Engineer: A lone tryptophan sits in this site, on a strand of an Stp1/IreP family PP2C-type Ser/Thr phosphatase from Chloroflexota. We start from a 63-residue minibinder.

The target sequence is: MGFLQRLFQRKPARPRPRPVSLPLTRREPAGRRMRAGWSTDVGRQRQHNEDALLVVEANQDGDSPLPPFGLFILADGMGGHRSGEVASALATRMVARHILQQVYLAALYQRDHDAEQLPLKEVLVEAVNLANAAVATAVPGGGTTLICALMLGAQAYIANVGDSRAYLVSPEGLEQITRDHSLVDRLVELGQLTEAQAVNHPQKNVLYRAVGQGGVLEVDTFIHAIPPGHSLLLCSDGLWGMVDREEMTRIITTARSPQAACDALVAAANQAGGKDNISAILVEVPGEL

The starting binder is: MKPYLIIALSKEKAEEIIKELGKARLLSDPLPIYDYKINKRYYGIPVAVDSEDDEIEVILDEE

Here is the predicted structure of the unmutated complex.
Amino acid sequence: MGFLQRLFQRKPARPRPRPVSLPLTRREPAGRRMRAGWSTDVGRQRQHNEDALLVVEANQDGDSPLPPFGLFILADGMGGHRSGEVASALATRMVARHILQQVYLAALYQRDHDAEQLPLKEVLVEAVNLANAAVATAVPGGGTTLICALMLGAQAYIANVGDSRAYLVSPEGLEQITRDHSLVDRLVELGQLTEAQAVNHPQKNVLYRAVGQGGVLEVDTFIHAIPPGHSLLLCSDGLWGMVDREEMTRIITTARSPQAACDALVAAANQAGGKDNISAILVEVPGEL
Amino acid sequence: MKPYLIIALSKEKAEEIIKELGKARLLSDPLPIYDYKINKRYYGIPVAVDSEDDEIEVILDEE
Repeated sequence: MGFLQRLFQRKPARPRPRPVSLPLTRREPAGRRMRAGWSTDVGRQRQHNEDALLVVEANQDGDSPLPPFGLFILADGMGGHRSGEVASALATRMVARHILQQVYLAALYQRDHDAEQLPLKEVLVEAVNLANAAVATAVPGGGTTLICALMLGAQAYIANVGDSRAYLVSPEGLEQITRDHSLVDRLVELGQLTEAQAVNHPQKNVLYRAVGQGGVLEVDTFIHAIPPGHSLLLCSDGLWGMVDREEMTRIITTARSPQAACDALVAAANQAGGKDNISAILVEVPGEL
Repeated sequence: MKPYLIIALSKEKAEEIIKELGKARLLSDPLPIYDYKINKRYYGIPVAVDSEDDEIEVILDEE
């Protein structure tokens, strides 16, 4: 029995309440299609890539009862003896399993059944909590950041733990959606450091929230409509720590596709030194229909 | 009937599974999944089958 079979064959305890009901209508025009690109690289100084990416795109053609569906997950793993590789991979798969089961399959099944509805933010939090418990049990001493964007048409539901980031991208620049769960960002929030003091602070890489620590985990959630002609960028600190926002904006806005943008972002991080694993996911929402 | 997501390791295997199950059981087109750690694209096949289980199971086909 292979690794994926064990991960997906495990019969869970009775799941949380019945799947979330999505508003499935064929009276309106098909939702906006999205185009995504993603790229990841070990960088120039690390021996192993402990970042993990998981991408699901569906229903872009309008032949489904669901709106255009996108699930984009990025995890930056940490811990000795390659436990970060295992932690990040397990976390992305646990989140994907839960969201696909509770959102995507539930909506497909809903066509023939009434269902109790849960807010999508709560489904995302539940997914991250399941990943936290799974990593804590299976990967002692390992941990990971996790950022997840569930896109239904142009509406993004985002969950975040750690210092990976989500940005809204426009021609005018990048606007950070998420807040870093780093010690220095916490100290800035408490008024004990300025933002300038945090940039090269000796403890800039210390996190106060990560997946895999067990116990109660605070998960930040956001709901954000992505305007036409804008994009959503997810990235690990190997990108945002090496390439400033002005350069990221220029790369994204001049690229011929989201895939070309992600490849160029990774290349730019490596040109700047490639100090860490580098990962990017870029999701474009096209202009006015 | 209960919904399942059958994981196929290639597009060819996904098409084979759909032929064996019949399109009437297919809830939507196969769902492409990219997973970096194994550098592969999988296909999730959402199907409805009769099952005694109360819960959704995701089944993978290795090979």

Analyst: That is target Trp38, and binder Tyr34 rests against it. Binder residues 31 to 37 run along a target strand, with backbone hydrogen bonds to its Leu53 and Val55, while other parts meet the helical stretch from Arg93 to Tyr109. All structures and outcomes here are computed, and none is backed by experiment. Each trial is compared with the best design so far, the parent sequence.

Engineer: What does L5M+K37L do?

Analyst: It is computed to be unfavorable. Binder Leu5 lies against target Leu105, and binder Lys37 hydrogen-bonds to the backbone of target Asn49 and Asp51. A leucine side chain cannot make those bonds, which may matter, but the variant has no reliable pose and neither substitution is tested alone.

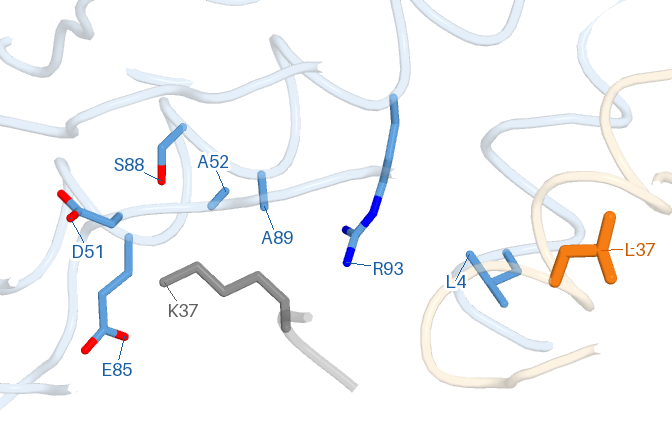
K37L laid onto the parent pose near target Asp51, Glu85 and Ala89, with the old side chain gray, the new one orange and target residues blue. Only one of the repeated predictions is pictured each time, with dashes for its possible hydrogen bonds; only those that persist from model to model count as bonds in the text.

Engineer: And K37R+I56L?

Analyst: That pair is computed to be about neutral, so the parent sequence stays. Arg37 keeps both bonds to the target backbone and adds one to target Ser88, suggesting that either long, basic side chain fits. In the shifted pose, Leu56 lacks the contact Ile56 has with target Gln101.

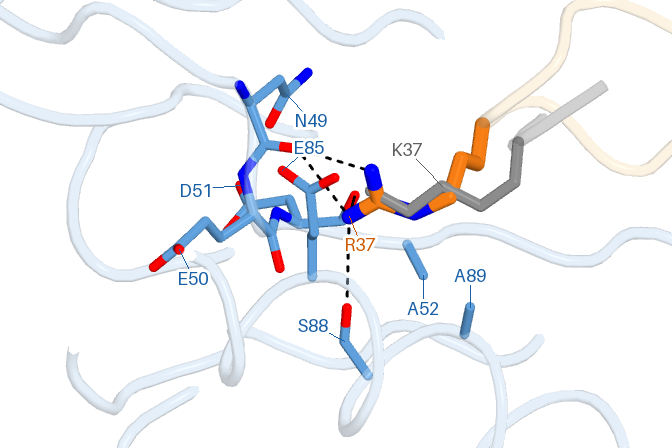
K37R beside target Asn49, Asp51 and Ser88.

Engineer: How does P3K+L27S fare?

Analyst: The pair is computed to be unfavorable. Binder Pro3 sits against target Tyr109, and binder Leu27 against target Leu108. Polar replacements plausibly cover that hydrophobic patch poorly, though no dependable pose emerges to show it.

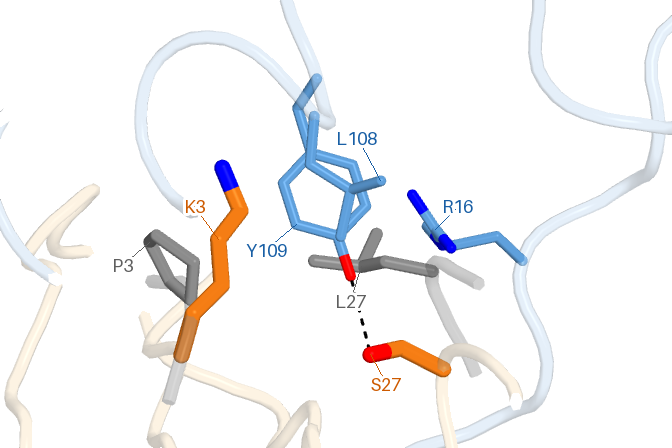
P3K+L27S with target Leu108 and Tyr109.

Engineer: What about Y36S+E62D?

Analyst: This is computed to be strongly favorable and becomes the parent sequence. Tyr36 reaches target Thr40 and Asn49. Ser36 gives those up, keeps the backbone pairing with target Leu53, and adds a side-chain hydrogen bond to that residue's backbone as the pose shifts. A small hydroxyl may suit the strand edge better than a bulky ring. Binder position 62 has no stable contact before or after, but its contribution cannot be separated.

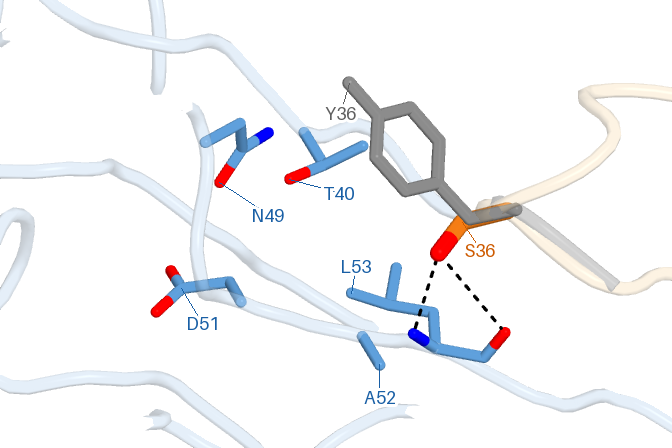
Y36S near target Thr40, Asn49 and Leu53.

Engineer: What happens with I56P alone?

Analyst: It is computed to be favorable, and we carry it forward. In the current parent sequence, Ile56 has no lasting hold on the target. Pro56 nestles against target Gln101, Leu105 and Ala106, and binder Val58 gains a backbone hydrogen bond to Gln101. Proline restricts backbone motion, so it may hold this loop against the helix in the new pose.

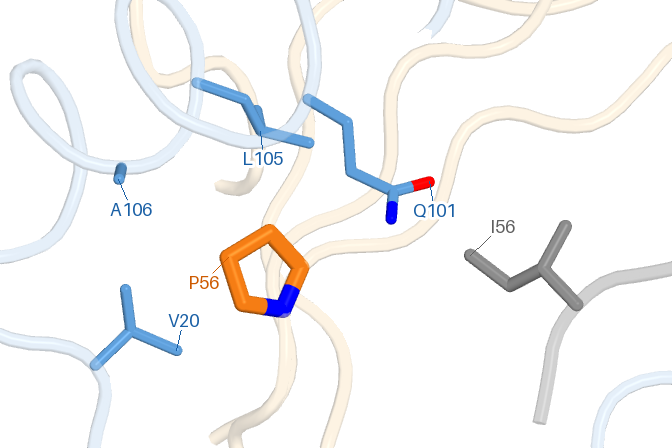
I56P near target Gln101, Leu105 and Ala106, with the old binder laid onto the new pose.

Engineer: And Y4P+I59V?

Analyst: Together they are computed to be strongly unfavorable. Binder position 4 only grazes the target, and position 59 makes no stable contact. Yet the pose moves, and binder Met1, Pro3 and Leu5 lose contacts with target Tyr109, Leu105 and Leu100, respectively. Proline lacks a backbone NH and may distort this binder strand, although I59V could contribute.

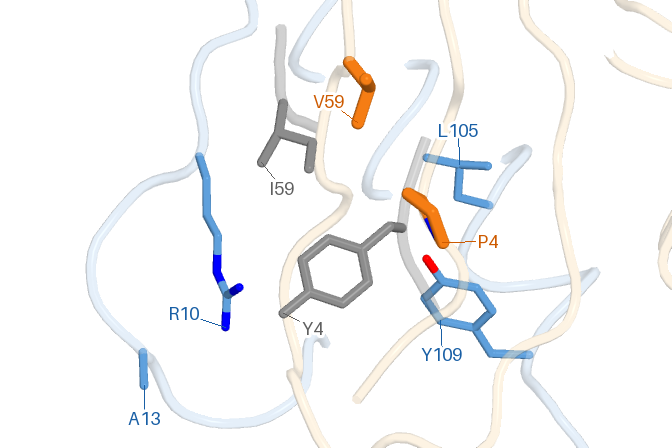
Y4P+I59V with target Leu105 and Tyr109.

Engineer: Where does I33L lead?

Analyst: On its own it is computed to be strongly unfavorable. Ile33 touches both Leu54 and Val56 on the target strand, whereas Leu33 keeps only Val56 and the binder shifts. The two residues are equally large, so shape probably matters: isoleucine branches next to the backbone, which suits strands.

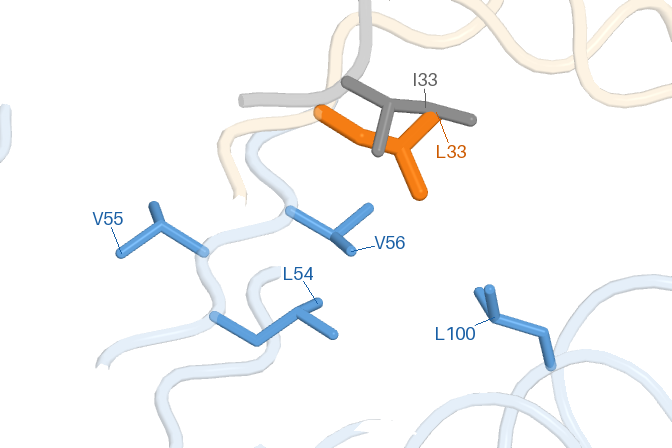
I33L against target Leu54 and Val56.

Engineer: What comes of R41E+P56F?

Analyst: The combination is computed to be unfavorable. Phe56 loses all of proline's helix contacts, and the bond from binder Val58 to target Gln101 disappears as the pose changes. That fits a need for a compact, rigid residue here. Glu41 also loses the faint touch of Arg41 on target Trp38, so either substitution may be responsible.

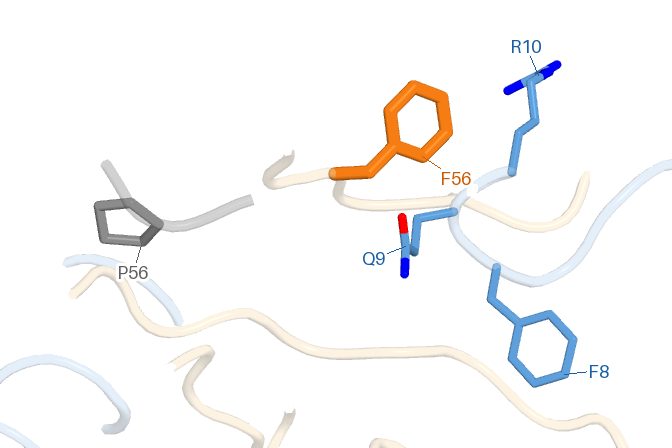
P56F near target Phe8, Gln9 and Arg10, with the old binder laid onto the new pose.

Engineer: How about L27F+D53G?

Analyst: It is computed to be unfavorable. Phe27 keeps leucine's contact with target Leu108 and adds target Leu22 and Arg111, but the binder moves and its Met1 loses target Tyr109. The larger ring may displace the binder. Alternatively, glycine may loosen the binder loop at position 53, which has no stable target contact.

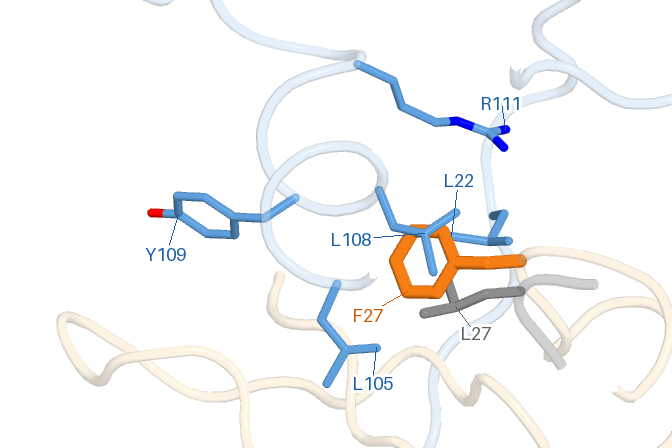
L27F with target Leu22, Leu108 and Arg111.

Engineer: And D35E+E55D?

Analyst: These are computed to make little difference and are not kept. Glu35 preserves aspartate's salt bridge to target Arg93 and also touches target Leu54, so either acid seems to serve. Asp55 picks up target Arg16, while binder Leu31 slips off target Ala58.

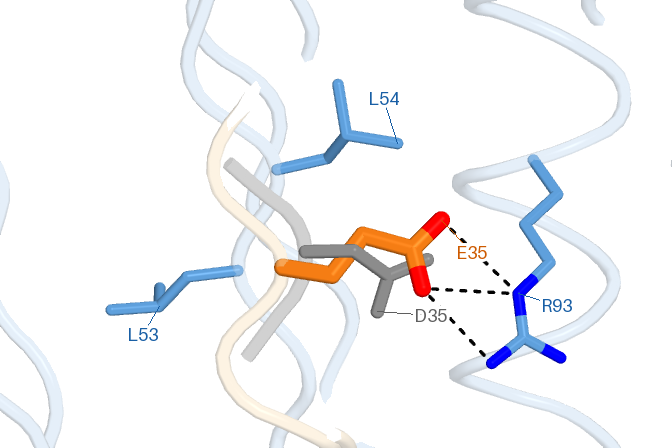
D35E beside target Leu54 and Arg93.

Engineer: What does Y43V+L60F give?

Analyst: This pair is computed to be favorable, giving a new parent sequence. Leu60 touches target Gln5, near the chain's start, whereas Phe60 lies against target Arg93 and Arg97. Aromatic rings pair well with arginine's flat, charged group. In the shifted pose, binder Tyr42 hydrogen-bonds to Arg93 and binder Ala48 meets target Tyr109. Position 43 has no stable contact either way, but could influence that shift.

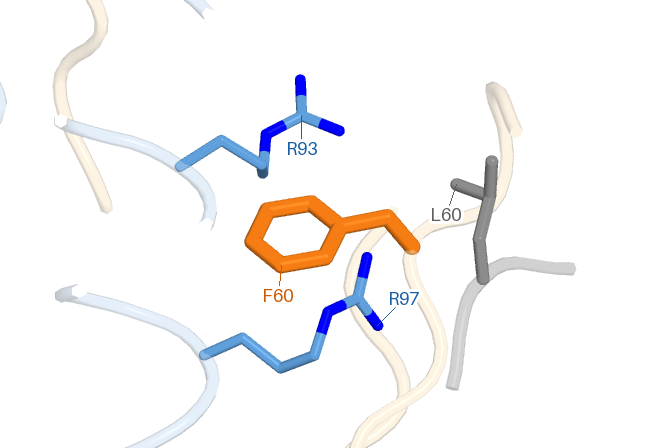
L60F with target Arg93 and Arg97, the old binder laid onto the new pose.

Engineer: What about A24P+S28A?

Analyst: The outcome is computed to be essentially unchanged, and the parent sequence stands. Ala28 touches target Leu108 just as Ser28 does, suggesting the hydroxyl is dispensable. Neither residue at binder position 24 engages the target.

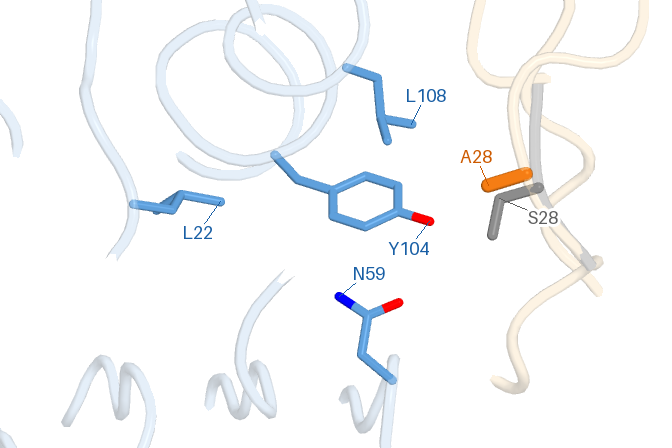
S28A near target Tyr104 and Leu108.

Engineer: And A24P+P32K?

Analyst: It is computed to be roughly neutral and is set aside. Pro32 only brushes the target strand, while Lys32, whose backbone has an NH, forms a backbone hydrogen bond with target Glu57. Binder Ile33 loses target Leu54, however, perhaps offsetting the gain. Pro24 still makes no stable contact.

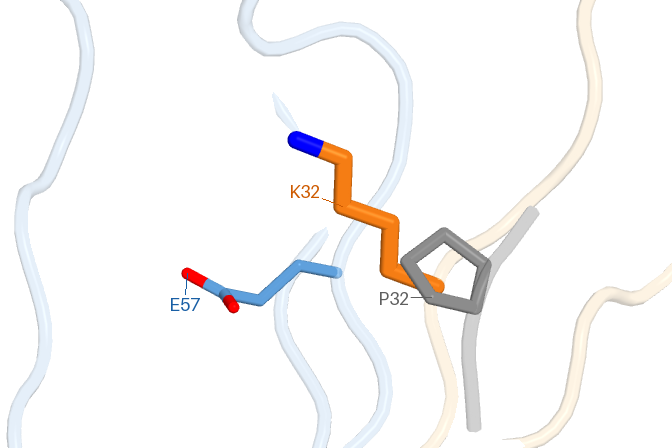
P32K beside target Glu57.

Engineer: What does S36D do?

Analyst: This single substitution is computed to be strongly unfavorable. Asp36 keeps serine's bonds to target Leu53 and adds contacts with target Thr40 and Ala52. But the pose shifts, separating binder Asp35 from target Arg93 and binder Ala48 from target Tyr109. A negative charge may be costly in this snug spot near target Asp51.

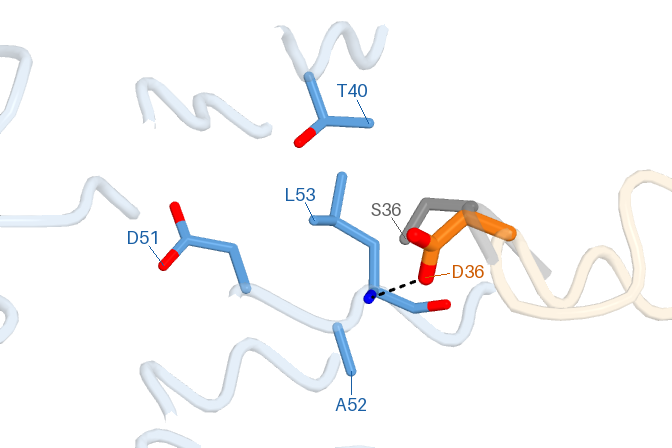
S36D among target Thr40, Asp51, Ala52 and Leu53.

Engineer: Which design comes out best overall?

Analyst: The one carrying Y36S+I56P+Y43V+L60F+E62D. Its interface is confidently modelled and is computed to be far more favorable than the starting one.

Its sequence is: MKPYLIIALSKEKAEEIIKELGKARLLSDPLPIYDSKINKRYVGIPVAVDSEDDEPEVIFDDE

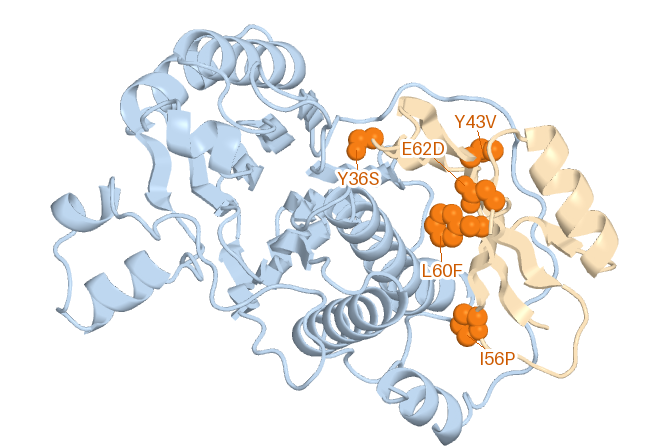
The final complex, with the target pale blue, the binder pale orange and side chains that differ from the start as orange spheres.

Engineer: So what does this target want from a binder?

Analyst: Along the target strand, the predictions favor backbone pairing from binder positions 34 and 36, isoleucine at 33 over target Leu54 and Val56, and a small, uncharged serine at 36. Lysine or arginine at 37 reaches the backbone of target Asn49 and Asp51.

For the target's hydrophobic stretch from Leu100 to Tyr109, they favor nonpolar cover from binder Pro3, Leu5, Leu27 and Leu31, plus a rigid Pro56. Around target Arg93 and Arg97, they favor an acid at binder position 35 and an aromatic ring at 60, with binder Asp62 and Glu63 adding salt bridges in the final model.

The clearest things to avoid are leucine at 33 and aspartate at 36. Paired substitutions give less certain warnings against proline at 4, polar residues at 3 and 27, leucine at 37, and phenylalanine at 27 or 56.